User: The target is the ERV/ALR sulfhydryl oxidase domain of putative FAD-linked sulfhydryl oxidase 088R from Frog virus 3.

Target sequence: GPFGPSGFGPSMWFTMHSGAAERAIRGGYLTENEKAAWESWLRNLWVCIPCESCRRHYMGIVNAVDFGSVNTGDKVFRLTVDIHNMVNARLNKPHVTLQKAICIY

Starting antibody Fv: VH: EVQLVQSGAEVKKPGESLKISCKGSGYSSNNYDVGWVRQMPGKGLEWMGDIDLSDSKITYSEKFKVQVTISADKSISTAYLQWSSLKASDTAMYYCARDSDNMFSDLNFALPYWGQGTLVTVSS VL: DIVMTQTPLSLSVTPGQPASISCRSSQSLTYEYIKPFLHWYLQKPGQSPQLLIYKVSNRASGVPDRFSGSGSGTDFTLKISRVEAEDVGVYYCSQYRDEPYTFGQGTKVEIK

Here is the predicted structure of the unmutated complex.
Amino acid sequence: GPFGPSGFGPSMWFTMHSGAAERAIRGGYLTENEKAAWESWLRNLWVCIPCESCRRHYMGIVNAVDFGSVNTGDKVFRLTVDIHNMVNARLNKPHVTLQKAICIY
Amino acid sequence: EVQLVQSGAEVKKPGESLKISCKGSGYSSNNYDVGWVRQMPGKGLEWMGDIDLSDSKITYSEKFKVQVTISADKSISTAYLQWSSLKASDTAMYYCARDSDNMFSDLNFALPYWGQGTLVTVSS
Amino acid sequence: DIVMTQTPLSLSVTPGQPASISCRSSQSLTYEYIKPFLHWYLQKPGQSPQLLIYKVSNRASGVPDRFSGSGSGTDFTLKISRVEAEDVGVYYCSQYRDEPYTFGQGTKVEIK
Repeated sequence: GPFGPSGFGPSMWFTMHSGAAERAIRGGYLTENEKAAWESWLRNLWVCIPCESCRRHYMGIVNAVDFGSVNTGDKVFRLTVDIHNMVNARLNKPHVTLQKAICIY
Repeated sequence: EVQLVQSGAEVKKPGESLKISCKGSGYSSNNYDVGWVRQMPGKGLEWMGDIDLSDSKITYSEKFKVQVTISADKSISTAYLQWSSLKASDTAMYYCARDSDNMFSDLNFALPYWGQGTLVTVSS
Repeated sequence: DIVMTQTPLSLSVTPGQPASISCRSSQSLTYEYIKPFLHWYLQKPGQSPQLLIYKVSNRASGVPDRFSGSGSGTDFTLKISRVEAEDVGVYYCSQYRDEPYTFGQGTKVEIK
């Protein structure tokens, strides 16, 4: 379906959160390749956002991320929840709490 | 060098209309927001709203939403702030300010660039 | 709206002495892995505001290292390690987490 007001559709959020949740379940520290892949993917997702202002907003959030500290699957999952909540805050949508995100994704 | 040049000071009477401008220069694209900030005499700074020059999306502070109109002419890199009917309480300094035109900049969601201000005086 | 409260509102400092300004937000500005959009501006007498510190602790271009910012959650601090005459003016904290974007009331810094 069409993208929502955030510039992402529910499918993109689902993909992001589900991938991170799966990695969190496997545990352990991310390898250097995994850290780089997650960072590169999140930093380049803007190409998939059709709304120009949404694209700039998303990149503003990602530019503020401390990727150096995100070294486990659990931290990646928490980061994806933070990004989602900051996007929703701009759109005045309800926050997705960590507890709710764990239950859903 | 990025510069924001605002139109000159205005002295108006209540009920008159006014449109002030903020012209940008020294940058390579229109991919940025221009925000408007009010400073009433002796008071602090208040965000009024902004316009995204890339798509003309406008966001207003609820306080100012019905009091002013924000617009832009991106062919000349200019944003505008407009009143249809000024009140004495509109007397203030009005600044334009903008973020970076590079969406990869660490300075996004901040206001690194400010105009010189436009003093609007409304008195009977 | 997120209310930003600064203390003190006025500060008179002997040249060369440190100064500290507190900024408290009515809601947390902190996400776990994302730096808060909490900024500091300086408005020198007769001038436009200028960005001083962005995202809590990053100095804007040309800002001397005597300026530093810190904090998290609802509590943020701007410190000037050695106040100089050119540092006089009004300091504002601001948040860009949620619309409407808001500023603190300002802290006027003067030289004794």

Expert: All structures and effects on binding here are computed predictions, not measurements.

User: Numbering each chain sequentially, with H: for heavy, L: for light and no prefix for the target, what comes of glutamate in place of H:Tyr32 and threonine in place of H:Asp55?

Expert: The pair ranks about level with the start, which remains the parent sequence. H:Glu32 forms a salt bridge to Arg56, but H:Asp33 and H:Asp52 lose theirs, and H:Thr55 drops the hydrogen bond to Ser53. The gains and losses may cancel.

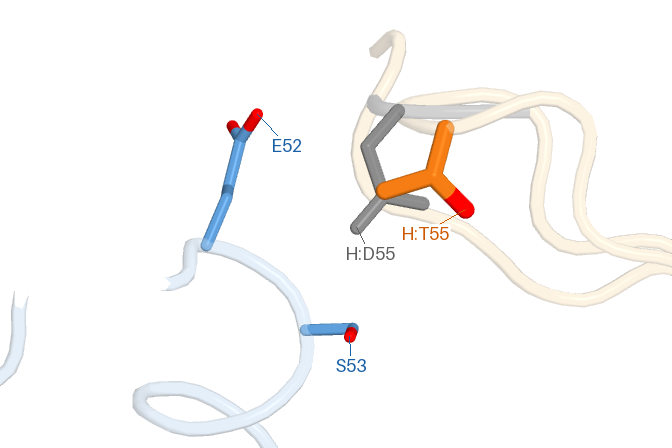
Threonine (orange) in place of H:Asp55 (gray), with target residues Glu52 and Ser53 in blue. These views use one predicted model apiece and draw its polar contacts as dashes; the discussion ignores those that don't recur across predictions.

User: What about proline in place of H:Met103, with asparagine in place of L:Asp98?

Expert: Predicted affinity falls. Methionine lies against Trp46, Arg55, Arg56 and Met59, and its backbone hydrogen-bonds to Asn63. Proline, compact and lacking a backbone NH, retains only Met59. That seems the likelier cause, since L:Asn98 only grazes the target, though the trial does not separate the mutations.

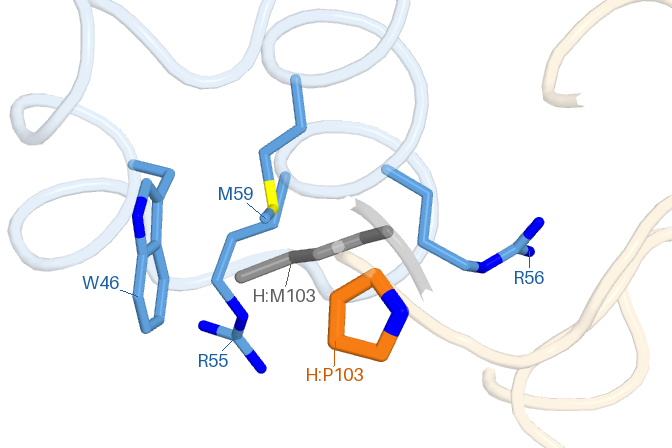
Proline in place of H:Met103, with Trp46, Arg55, Arg56 and Met59.

User: And glutamate in place of L:Tyr33?

Expert: It scores much like the parent sequence. Glutamate still meets Val70, Lys75 and Leu79 and keeps the backbone bond to Asp66. A new hydrogen bond to Ser69 may offset lost contacts with Arg78 and Asp82.

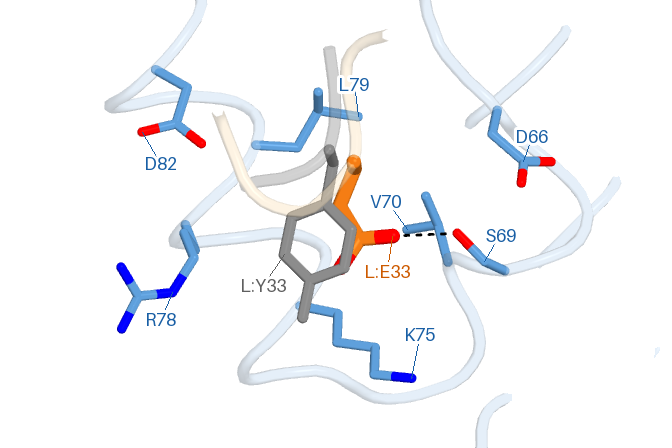
Glutamate in place of L:Tyr33, with Asp66, Ser69, Arg78 and Asp82.

User: How does isoleucine in place of H:Met103 fare?

Expert: Predicted affinity holds steady. Isoleucine gives up Arg55 but keeps Trp46, Arg56, Met59 and the backbone bond to Asn63. Set beside proline, this suggests another hydrophobic side chain can serve if that bond and most of the packing survive.

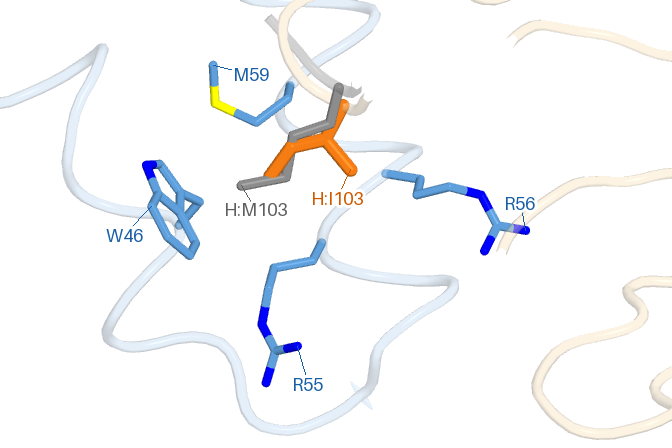
Isoleucine in place of H:Met103, beside Trp46, Arg55, Arg56 and Met59.

User: What happens with tryptophan in place of H:Ser100 and threonine in place of L:Phe37?

Expert: This variant ranks far worse. In the parent sequence, L:Phe37 rests on Ala64 and Met86, while H:Ser100 has no consistent partner on the target. The mutant complex cannot be modelled reliably, so its contacts are unknown. Removing the ring, crowding the heavy-chain loop with tryptophan, or both could be responsible.

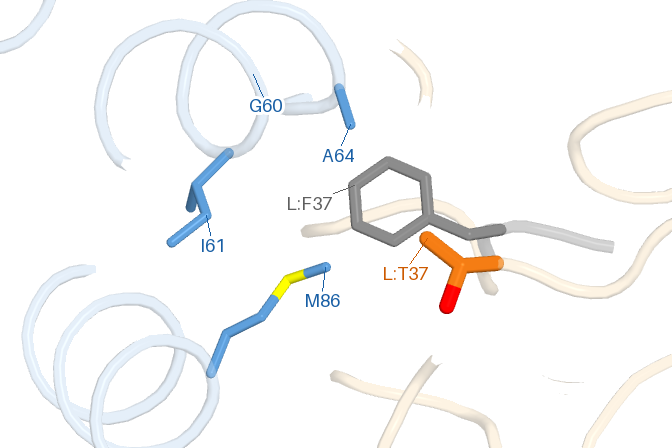
The site of threonine in place of L:Phe37, with Gly60, Ile61, Ala64 and Met86.

User: How about glutamate in place of H:Leu107 and arginine in place of L:Tyr31?

Expert: The ranking hardly moves. Neither residue at H:107 engages the target consistently. L:Arg31 stays against Met86 but loses the tyrosine's contact with Asp82 and hydrogen bond to His95. New bonds from H:Asn31 to Glu52 and Arg56 may compensate.

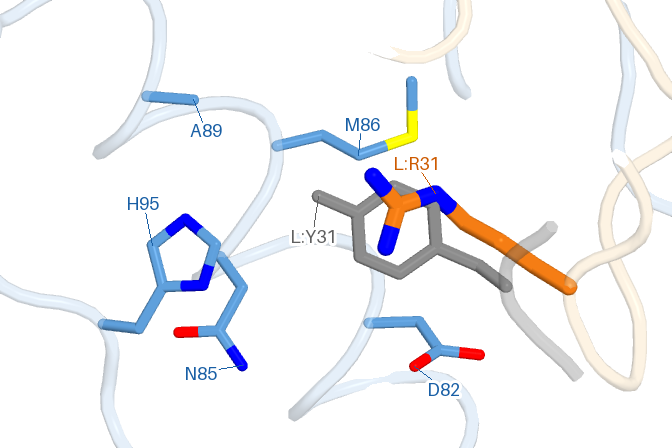
Arginine in place of L:Tyr31, with Asp82, Met86 and His95.

User: What does valine in place of L:Ile34 do?

Expert: It is predicted to diminish binding. Isoleucine fits among Ala64, Asp82, Ile83 and Met86, whereas valine, one carbon smaller, no longer reaches Asp82 or Ile83. This largely nonpolar pocket seems to need the fuller side chain.

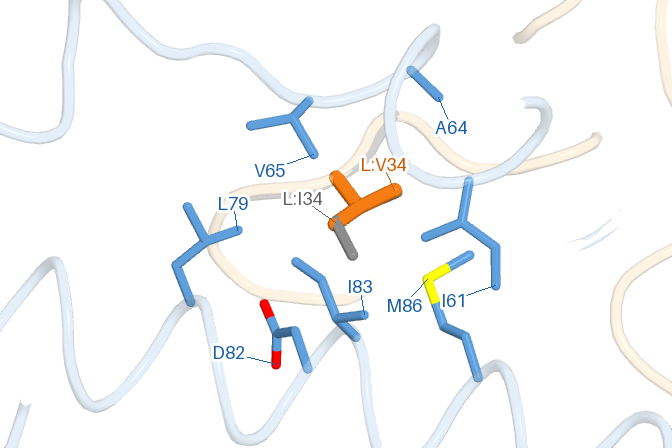
Valine in place of L:Ile34, with Ala64, Asp82, Ile83 and Met86.

User: And glutamine in place of H:Asn108, with asparagine in place of L:Asp98?

Expert: The pair ranks slightly better and becomes the parent sequence. The longer glutamine reaches Arg56 as well as Gly60, and L:Asn98 settles against Ala89, which aspartate only brushed. Either added contact could help, but neither mutation is tested alone.

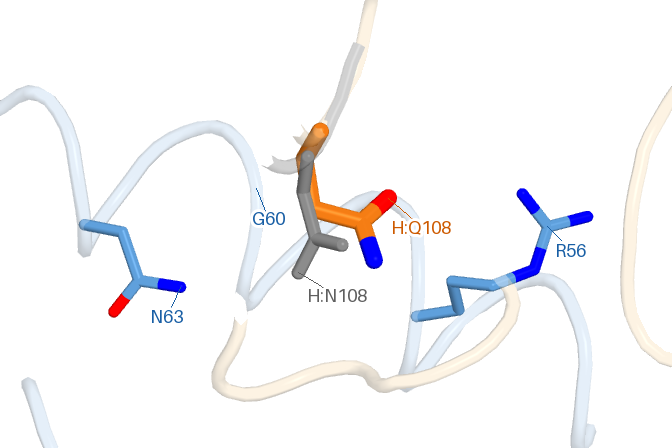
Glutamine in place of H:Asn108, with Arg56, Gly60 and Asn63.

User: From there, what about isoleucine in place of H:Met103 and serine in place of H:Gln108?

Expert: Predicted affinity is about unchanged, and neither is kept. Isoleucine again preserves most of methionine's contacts. The short serine loses Arg56 and scarcely reaches Gly60, which cautions against crediting the previous gain to glutamine alone.

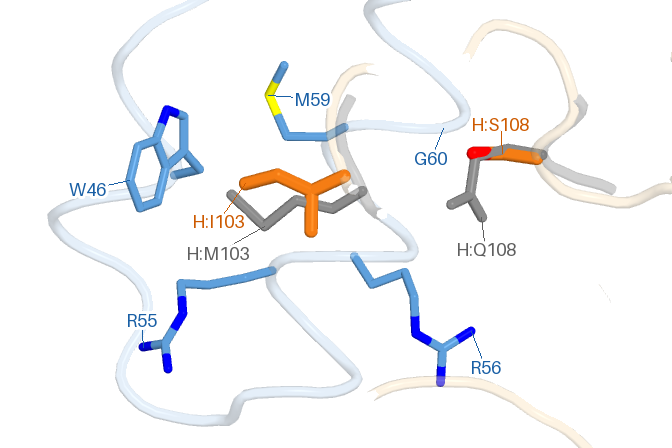
Isoleucine in place of H:Met103 and serine in place of H:Gln108, with Trp46, Arg56, Met59 and Gly60.

User: What follows from aspartate in place of H:Tyr32 and tryptophan in place of H:Asp101?

Expert: Together they score on a par with the parent sequence. Where H:Asp101 only skimmed Arg56, tryptophan lies against Arg56 and His57 and hydrogen-bonds to the Arg56 backbone. However, H:Asp32 makes no lasting contact and H:Asn31 loses Glu52 and Arg56, so contacts appear merely to be exchanged.

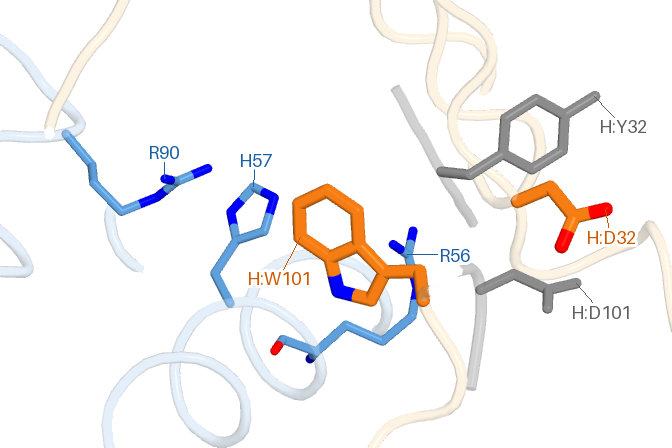
Tryptophan in place of H:Asp101 and aspartate in place of H:Tyr32, with Arg56, His57 and Arg90.

User: How does phenylalanine in place of L:Tyr33 compare?

Expert: It is predicted to boost binding and joins the parent sequence. Both rings touch Val70, Lys75, Arg78 and Leu79, with the same backbone bonds to Asp66 and Asp82, so the contacts do not explain the gain. Perhaps tyrosine's hydroxyl sheds water without finding a partner, a cost phenylalanine avoids and the earlier glutamate may partly repay through Ser69.

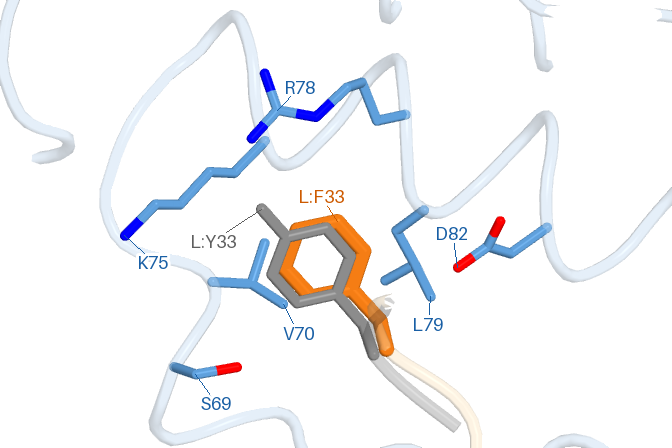
Phenylalanine in place of L:Tyr33, with Val70, Lys75, Arg78 and Leu79.

User: And tyrosine in place of H:Phe109?

Expert: It ranks about the same, so phenylalanine stays. Either ring sits against His57, Gly60, Ile61 and Arg90, and tyrosine adds hydrogen bonds to the side chain and backbone of His57. These may only replace bonds otherwise made with water.

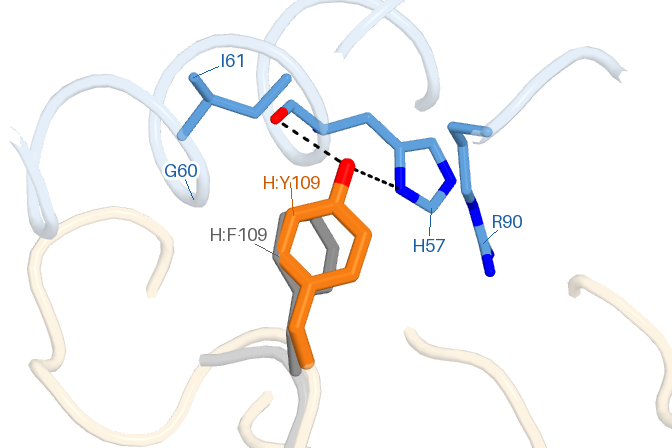
Tyrosine in place of H:Phe109, with His57, Gly60, Ile61 and Arg90.

User: What about valine in place of L:Arg97 and proline in place of L:Glu99?

Expert: Predicted affinity rises slightly, and both mutations carry forward. Valine, like arginine, only brushes Met86, Ala89 and Arg90, while proline presses against Arg90, which glutamate hardly met. That packing, a stiffer loop or less positive charge near Arg90 could contribute, but the trial cannot tell them apart.

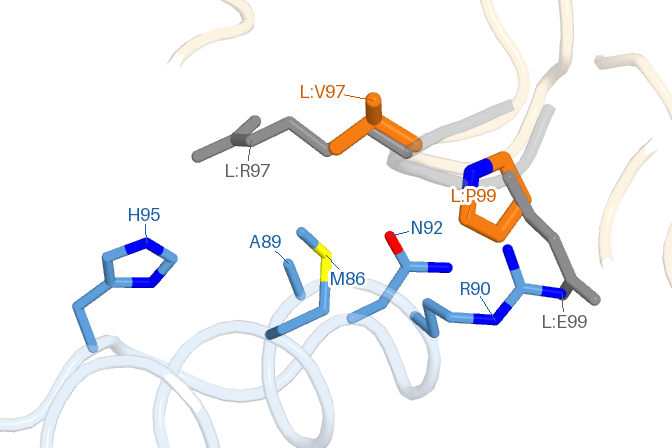
Proline in place of L:Glu99 and valine in place of L:Arg97, with Met86, Ala89 and Arg90.

User: What is the effect of glutamine in place of H:Ser54 and glutamate in place of L:Tyr31?

Expert: The variant scores slightly below the parent sequence. H:Gln54 gains a hydrogen bond to Glu52. L:Glu31 keeps Met86 but loses Asn85 and His95, and brings a negative charge close to Asp82. Since the earlier variant with arginine here held level, repulsion is a plausible cause, although both trials include a second mutation.

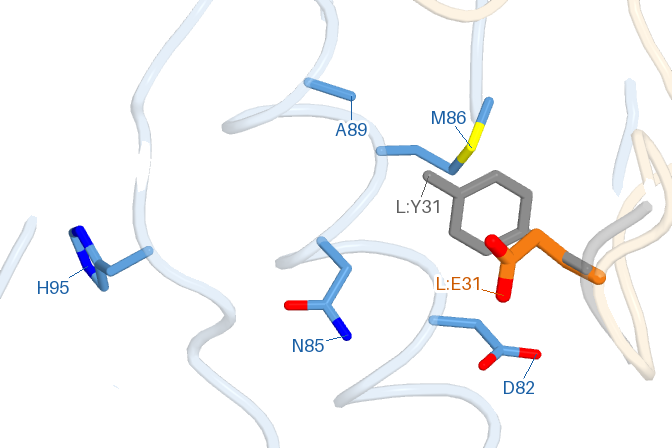
Glutamate in place of L:Tyr31, with Asp82, Asn85, Met86 and His95.

User: How do tryptophan in place of H:Asp52 and histidine in place of L:Pro99 fare?

Expert: They leave predicted affinity roughly where it is. Tryptophan trades the Arg56 salt bridge for packing across Glu52, Ser53 and Arg56, and the H:Asp33 bridge also disappears. Histidine stays against Arg90 and adds a hydrogen bond to its backbone. The new contacts may balance the lost charge pairing.

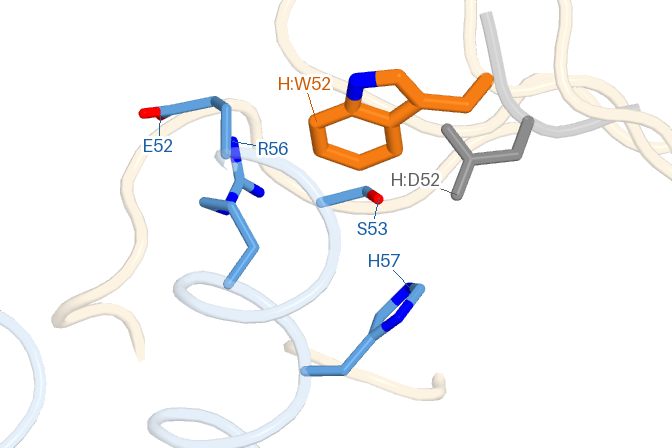
Tryptophan in place of H:Asp52, with Glu52, Ser53, Arg56 and His57.

User: And tyrosine in place of H:Asp33, with methionine in place of L:Lys35?

Expert: This pair ranks alongside the parent sequence and is not kept. Tyrosine gives up the Arg56 salt bridge, while H:Ser54 picks up a hydrogen bond to that arginine. L:Met35 bonds to Ala64 backbone to backbone just as lysine does, which probably makes the side chain less important.

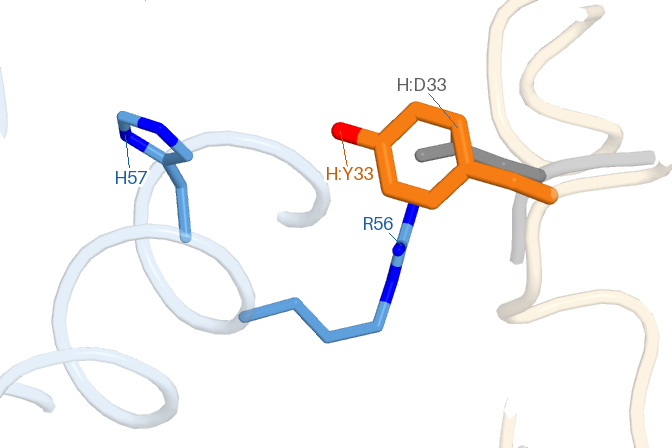
Tyrosine in place of H:Asp33, with Arg56 and His57.

User: Which design ranks best overall?

Expert: It is the one carrying H:Gln108, L:Phe33, L:Val97, L:Asn98 and L:Pro99. It ranks far better than the start, and its interface is predicted with confidence.

Final sequence: VH: EVQLVQSGAEVKKPGESLKISCKGSGYSSNNYDVGWVRQMPGKGLEWMGDIDLSDSKITYSEKFKVQVTISADKSISTAYLQWSSLKASDTAMYYCARDSDNMFSDLQFALPYWGQGTLVTVSS VL: DIVMTQTPLSLSVTPGQPASISCRSSQSLTYEFIKPFLHWYLQKPGQSPQLLIYKVSNRASGVPDRFSGSGSGTDFTLKISRVEAEDVGVYYCSQYVNPPYTFGQGTKVEIK

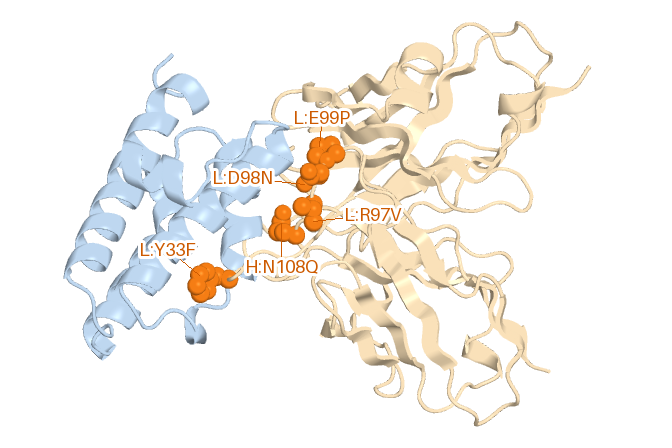
The whole final complex, with the target pale blue, the binder pale orange and side chains that differ from the start as orange spheres.

User: What does this target want from a binder?

Expert: The predictions favor hydrophobic side chains fitted against its helices, supported by backbone hydrogen bonds to Asn63, Ala64, Asp66 and Asp82. The clearest preferences, from single mutations, are phenylalanine at L:33, beside Val70 and Leu79, and isoleucine over valine at L:34. L:Phe37 and L:Tyr31 cover Met86 and seem worth keeping, though that evidence comes from paired mutations. So does the slight preference for uncharged residues at L:97 to L:99, near Ala89 and Arg90.

On the heavy chain, the models accept methionine or isoleucine at H:103, which covers Trp46 and Met59 together with H:Phe104, and phenylalanine or tyrosine at H:109. H:Asp33 and H:Asp52 pair with Arg56, but other contacts appear able to substitute, and extra hydrogen bonds do not reliably raise predicted affinity.

The predictions argue against shrinking L:Ile34 and, less certainly, against proline at H:103 or an acid at L:31 next to Asp82. They most strongly disfavor combining tryptophan at H:100 with threonine at L:37.